# A nanobody against the helix and strand edge of a DUF1659 protein

The surface this nanobody covers is a largely hydrophobic helix face, with charged residues near either end, plus a neighbouring strand and the loop that joins them. It belongs to a DUF1659 domain-containing protein from Lacticaseibacillus. All structures and effects described here come from computation, and none has been measured in an experiment.

Target sequence: MSRNITSQTIVYTLTDPENEAFKQVRRMNNVDPDAKDEELLAIGQAFAKLYPNAALTSTVLQQQAAIVA

Starting nanobody: QVQLQESGGGLVQPGGSLRLSCAASGRISSLDLDGWFRQAPGKGREFVASIITIGGFIDYTDSVKGRFTISRDNAKNTMYLQMNNLKPEDTATYYCARVDIEISGRGVYLELHWGQGTQVTVSS

Numbering runs sequentially along each chain and follows no antibody scheme. The target's helix face extends from Glu38 to Leu50, its strand from Arg26 to Asn29, and its loop begins at Asn30. Every mutation is in the binder. Each mutant is compared with the parent sequence, meaning the best design so far.

## The rim and centre of the binding site

The binder's Asp32 in CDR1 and Ile54 in CDR2 make no lasting contact with the target. True or false: Asp32Asn + Ile54Val weakens predicted binding?

False; predicted binding barely shifts. Neither new side chain engages the target, which probably explains why removing a charge and a methyl group matters so little. The parent sequence stays.

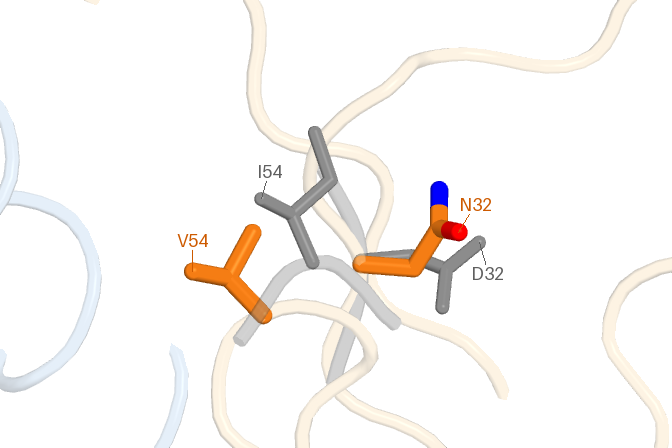
Asp32Asn and Ile54Val, with no target residue near enough to draw; close-ups show old side chains in gray, new ones in orange and target residues in blue. Only one of the repeated predictions is pictured each time, with dashes for its possible hydrogen bonds; only those that persist from model to model count as bonds in the text.

The binder's Phe57 in CDR2 rests on the target's Met28, Asn30 and Val31, while Ile103 in CDR3 lies against the target's Glu38, Glu39 and Ala42. Is Phe57Gln + Ile103Lys something I'd regret ordering?

Probably; predicted binding gets much worse, and the mutant has no reliable docked position. Lysine might seem suited to the glutamates, but the pair replaces hydrophobic side chains with polar ones at separate parts of the interface. Either mutation could be responsible.

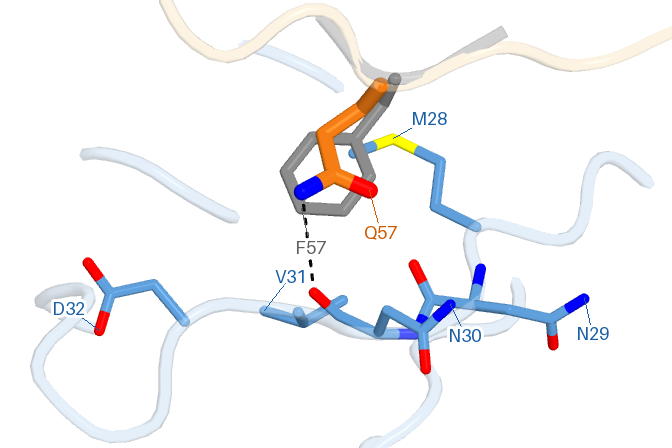
Phe57Gln beside the target's Met28, Asn29, Asn30, Val31 and Asp32.

The binder's Ile54 stays clear of the target. True or false: compared with the parent sequence, Ile54Val alone changes predicted binding very little?

True. Valine also stays clear, and although the binder's Phe57 picks up the target's Asn29, no advantage follows. The mutation is not kept here.

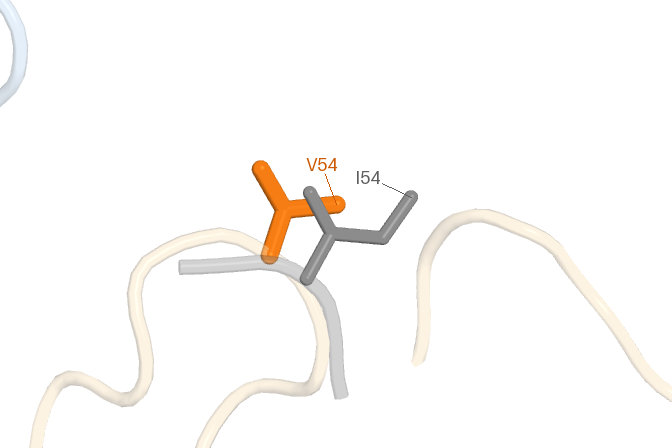
Ile54Val, with no target residue close enough to be drawn.

The binder's Leu33 in CDR1 sits against Ala46, Phe47 and Leu50 of the target helix. True or false: Leu33Met makes the nanobody a weaker binder in the model?

True, and by a wide margin: the complex can no longer be modelled with confidence. Methionine is also hydrophobic, but it is longer, unbranched and more flexible. This site seems to depend on shape as well as greasiness.

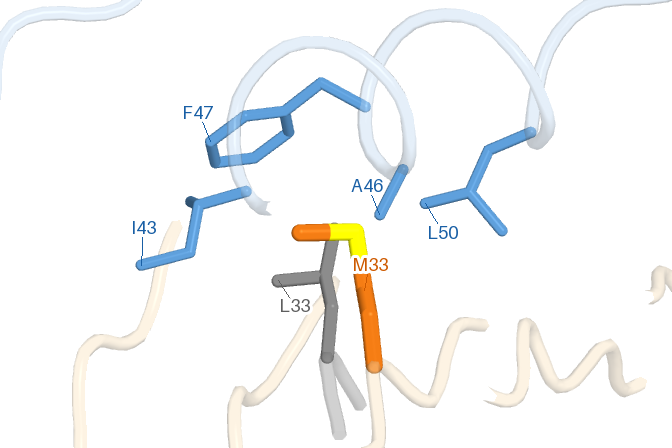
Leu33Met with the target's Ile43, Ala46, Phe47 and Leu50.

## Between the strand and the helix

In the binder's CDR2, Ile52 touches the target's Met28 and Ile43, Phe57 covers Met28, Asn30 and Val31, and Asp59 forms a salt bridge with Arg26. The binder's Ile28 in CDR1 has no steady partner. Would I regret ordering Ile28Thr + Ile52Thr + Phe57Trp + Asp59Gly?

No, it improves predicted binding and becomes the parent sequence. Trp57 keeps the target's Met28 and Val31 and reaches Leu40 and Ile43 on the helix. Thr52 only grazes its old partners, Gly59 brushes Met28, and Thr28 remains out of contact. The salt bridge is gone, as is the contact between the binder's Phe37 and the target's Tyr51. A larger ring with smaller neighbours may fill the groove better, but the credit belongs to the whole set.

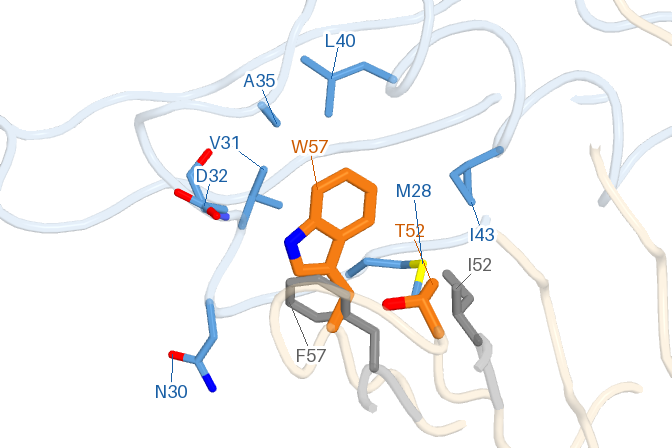
Phe57Trp and Ile52Thr among the target's Met28, Asn30, Val31, Asp32, Ala35, Leu40 and Ile43.

The binder's Thr52 makes only light contact with the target's Met28 and Ile43. True or false: Thr52Leu changes predicted binding very little?

False; it deteriorates sharply. Leucine does press on the target's Ile43, but the binder's Ile101 loses the target's Ala42. Isoleucine fitted at 52 alongside Phe57, so perhaps Trp57 leaves less room, or the position prefers a side chain branched close to the backbone.

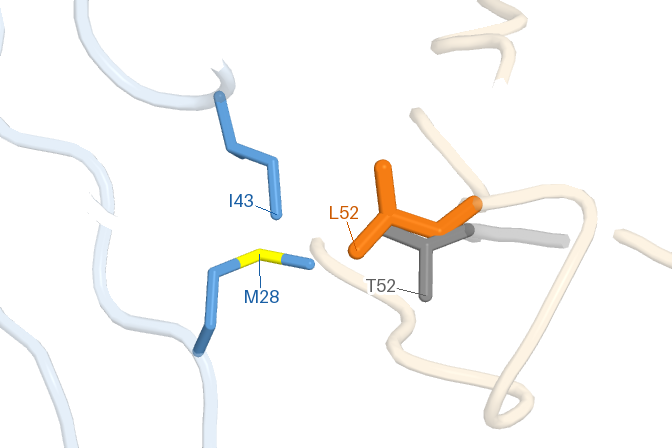
Thr52Leu next to the target's Met28 and Ile43.

The binder's Ile101 in CDR3 lies on Ala42, Ile43 and Ala46 of the target helix. True or false: Ile101Val weakens predicted binding?

False, the mutant is predicted to bind more strongly and becomes the parent sequence. Valine only skims those residues, while the binder's Leu33 now reaches the target's Ile43. Removing a methyl group plausibly lets the helix settle closer to CDR1.

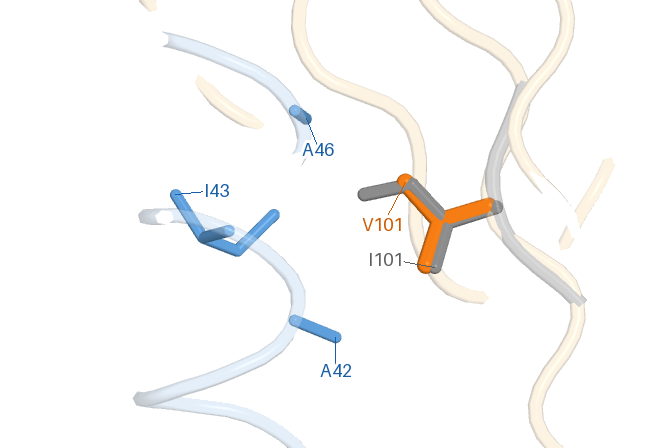
Ile101Val over the target's Ala42, Ile43 and Ala46.

The binder's Gly59 just brushes Arg27 and Met28 on the target strand. Is Gly59Asn an order I'd regret?

Probably; predicted binding falls steeply. Asparagine meets the target's Arg26, but the backbone hydrogen bond between the binder's Ile58 and the target's Asn29 disappears. The binder's Trp57 also loses the target's Ala35, and Leu33 loses Ile43. A side chain at 59 probably holds CDR2 away from the strand.

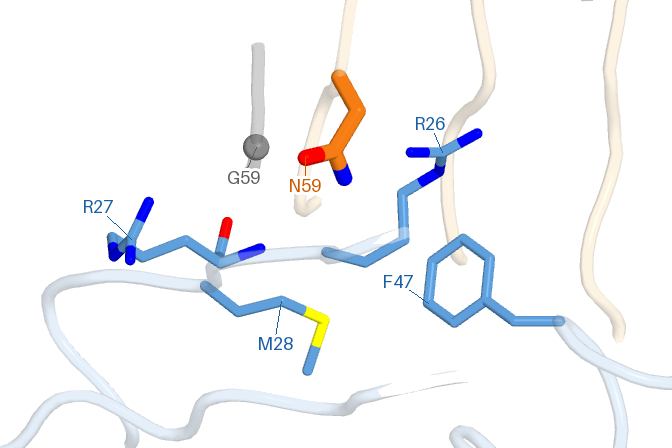
Gly59Asn near the target's Arg26, Arg27, Met28 and Phe47.

The binder's Trp57 spans the target's Met28, Val31, Ala35, Leu40 and Ile43. True or false: Trp57Leu leaves predicted binding much as it is?

False; it gets worse. Leucine keeps only the target's Met28 and Val31. CDR2 seems to shift: its Ile54 meets the target's Glu39 and its Gly55 forms a backbone hydrogen bond with the target's Asp32, while the bond to Asn29 breaks. The binder's Leu33 and Leu112 lose the target's Ile43 and Leu50, respectively. The large ring probably helps by bridging strand and helix.

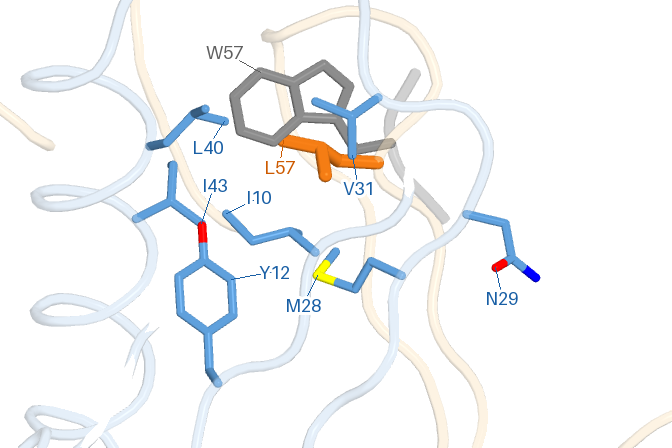
Trp57Leu with the target's Ile10, Tyr12, Met28, Asn29, Val31, Leu40 and Ile43.

## CDR3 along the helix

The binder's Leu112 in CDR3 leans on the target's Lys49 and Leu50, while Ile54 still has no steady partner. True or false: Ile54Val + Leu112Gly gives a weaker predicted binder?

False, it gives a stronger one, and both mutations enter the parent sequence. Gly112 hardly touches the target's Lys49, but the binder's Ala97 now meets the target's Leu50. Val54 makes no contact and was neutral in an earlier background, so Leu112Gly is the likelier cause, perhaps by making room for the end of the helix.

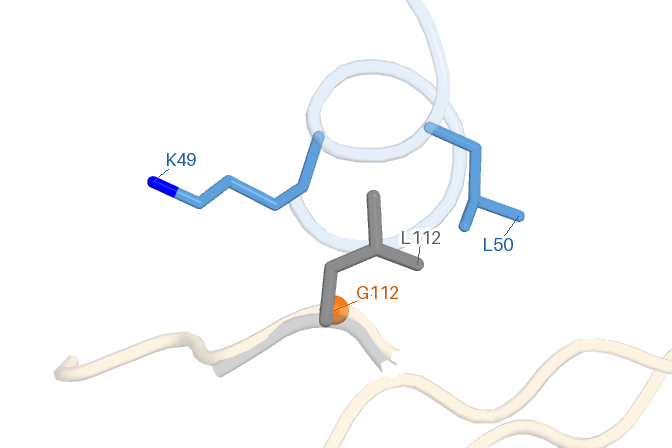
Leu112Gly beside the target's Lys49 and Leu50.

The binder's Leu33 now contacts the target's Ile43, Ala46 and Phe47, and Gly56 grazes Asn29 and Asn30. In CDR3, Val108 touches the target's Ala42, and Leu110 covers Gln45, Ala46 and Lys49. Would I regret ordering Leu33Met + Gly56Glu + Val108Leu + Leu110Glu?

Probably; predicted binding is far worse, with no dependable arrangement of the complex. Leu33Met did the same alone and may be enough to explain this, so little can be said about the other mutations.

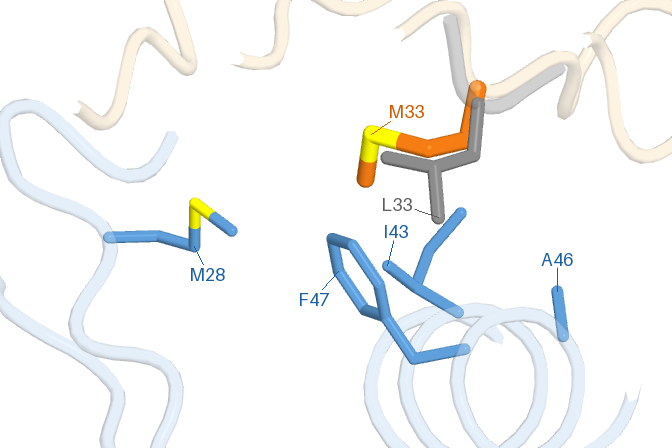
Leu33Met with the target's Met28, Ile43, Ala46 and Phe47.

The binder's Ser50 in CDR2 touches the target's Phe47, and Leu110 lies across the target's Gln45, Ala46 and Lys49. True or false: Ser50Gly + Leu110Thr changes predicted binding very little?

False; it deteriorates greatly. Gly50 leaves the target's Phe47 and barely reaches Met28, while Thr110 retains only Lys49. Both mutations uncover part of the helix, a likely cost, though their shares cannot be separated.

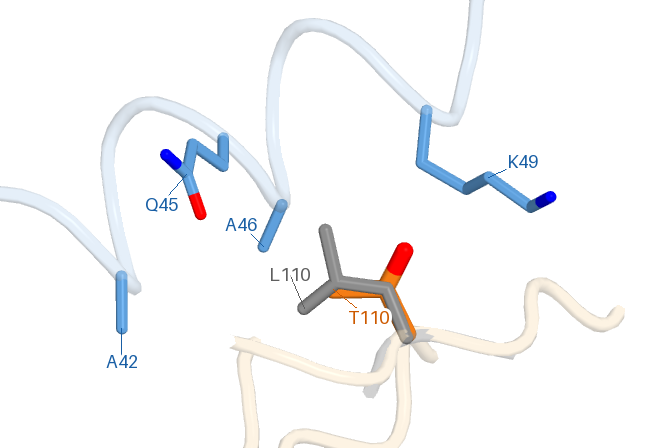
Leu110Thr beside the target's Ala42, Gln45, Ala46 and Lys49.

## The target's loop and its surroundings

The binder's Leu31 in CDR1 touches the target's Glu39 and Ile43, and Ile103 lies on Glu38, Glu39 and Ala42. Its Trp57 reaches from the target's Met28 across the loop to Leu40 and Ile43, with Gly59 close to Arg27 and Met28. True or false: Leu31Phe + Trp57Leu + Gly59Asp + Ile103Leu weakens predicted binding?

True, it becomes weaker. Phe31 gains the target's Ala42 and Leu103 loses it. Leu57 finds the target's Ile10 and Tyr12 but gives up Asp32, Ala35 and Leu40. Asp59 restores the salt bridge with the target's Arg26, yet the backbone bond to Asn29 is lost. This resembles Trp57Leu alone, and the salt bridge does not rescue the combination.

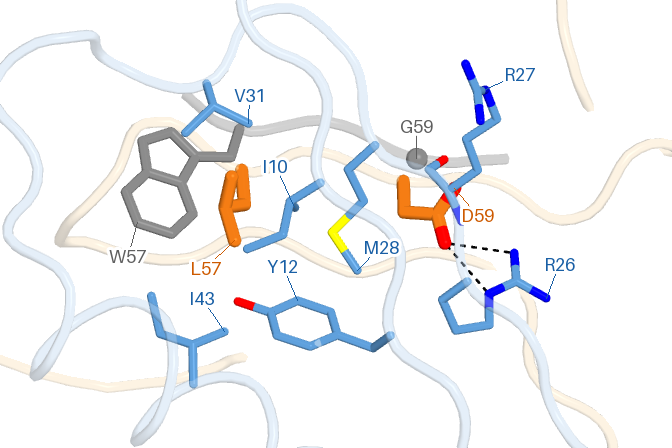
Trp57Leu and Gly59Asp with the target's Ile10, Tyr12, Arg26, Arg27, Met28, Val31 and Ile43.

The binder's Ile58 bonds through its backbone to the target's Asn29. Its Leu31 and Ile103 sit around the target's Glu39, and Leu110 covers Gln45, Ala46 and Lys49. Is Leu31Asn + Ile58Tyr + Ile103His + Leu110Ile something I'd regret ordering?

Not really; predicted binding is about the same, so the parent sequence stays. Tyr58 preserves the backbone bond and rests on the target's Asn29 and Asn30, while Ile110 keeps leucine's partners. Asn31 and His103 touch the helix only lightly. Gains at the loop may offset losses on the helix.

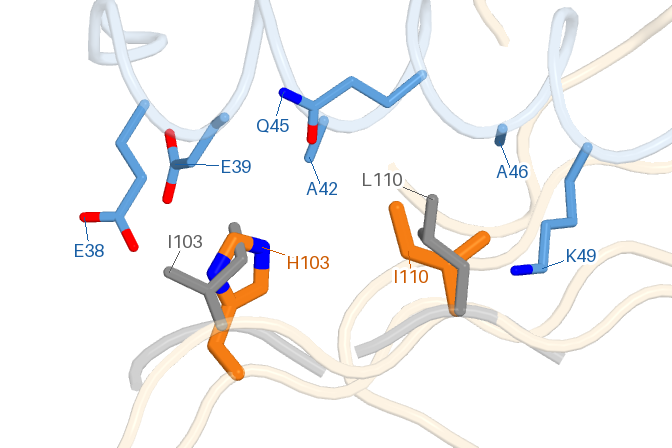
Leu110Ile and Ile103His along the target's Glu38, Glu39, Ala42, Gln45, Ala46 and Lys49.

The binder's Gly56 lightly touches the target's Asn29 and Asn30. True or false: Gly56Arg changes predicted binding very little?

True, and it is not kept. Arg56 makes a backbone hydrogen bond to the target's Asn30 and Trp57 bonds to the target's Asp32, while the binder's Val108 loses Ala42. Hydrogen bonds at an exposed edge compete with water, which may limit their value.

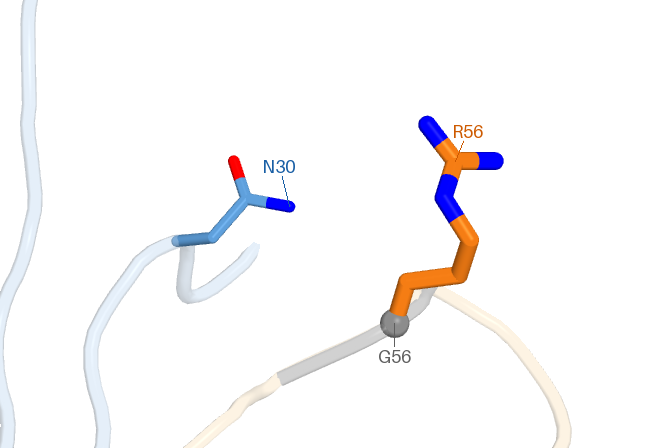
Gly56Arg next to the target's Asn30.

The binder's Leu33 nestles against the target's Ile43, Ala46 and Phe47, and Gly59 skims Arg27 and Met28. True or false: Leu33Ile + Gly59Leu makes a weaker predicted binder?

True, far weaker, and no trustworthy complex emerges. Isoleucine changes the branching at 33, and leucine adds bulk beside the strand. Both positions have proved sensitive alone, so either could be the cause.

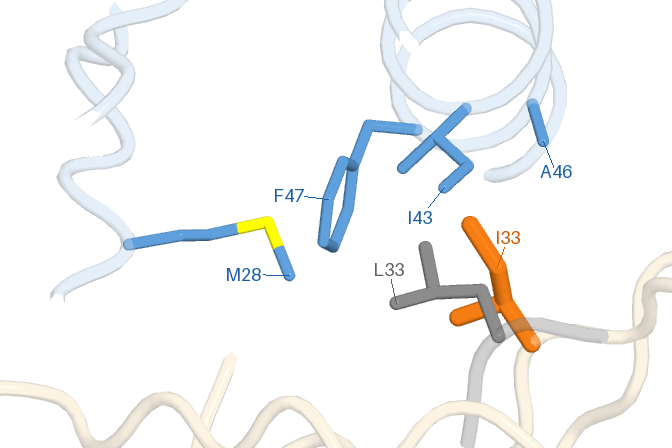
Leu33Ile with the target's Met28, Ile43, Ala46 and Phe47.

## The whole interface

The best design carries Ile28Thr + Ile52Thr + Ile54Val + Phe57Trp + Asp59Gly + Ile101Val + Leu112Gly. It is predicted to bind far better than the starting nanobody, and its interface is modelled with confidence.

Final nanobody: QVQLQESGGGLVQPGGSLRLSCAASGRTSSLDLDGWFRQAPGKGREFVASITTVGGWIGYTDSVKGRFTISRDNAKNTMYLQMNNLKPEDTATYYCARVDVEISGRGVYLEGHWGQGTQVTVSS

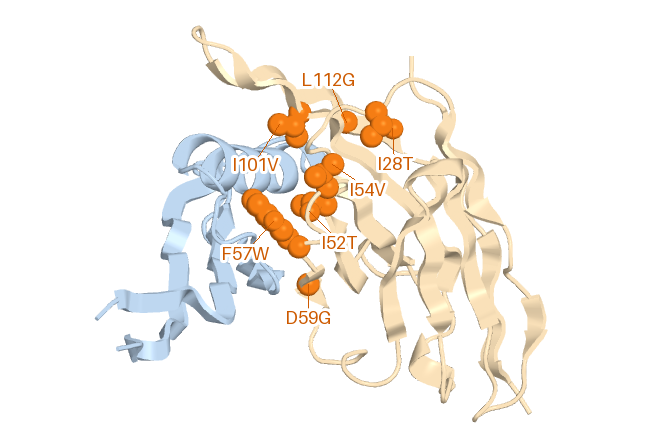
The final complex, with the target in pale blue, the binder in pale orange and side chains that differ from the start as orange spheres.

The predictions favor hydrophobic side chains of the right shape on this target. They favor leucine at binder position 33, against the target's Ile43, Ala46 and Phe47, and tryptophan at 57, bridging Met28 and the loop to Leu40 and Ile43. Leucine or isoleucine appears to suit 110, over the target's Gln45, Ala46 and Lys49. The binder's Phe37, Ala97, Val99 and Trp114 surround the target's Leu50, though none of them was varied.

Around these anchors, the predictions favor small binder residues: threonine at 52, glycine at 59, valine at 101 and probably glycine at 112. Glycine at 59 seems to let the backbone of 58 pair with the target's Asn29, while positions 54 and 56 look more forgiving. The models argue against reshaping Leu33, shrinking Trp57, placing leucine at 52, or adding a side chain at 59 to reach the target's Arg26.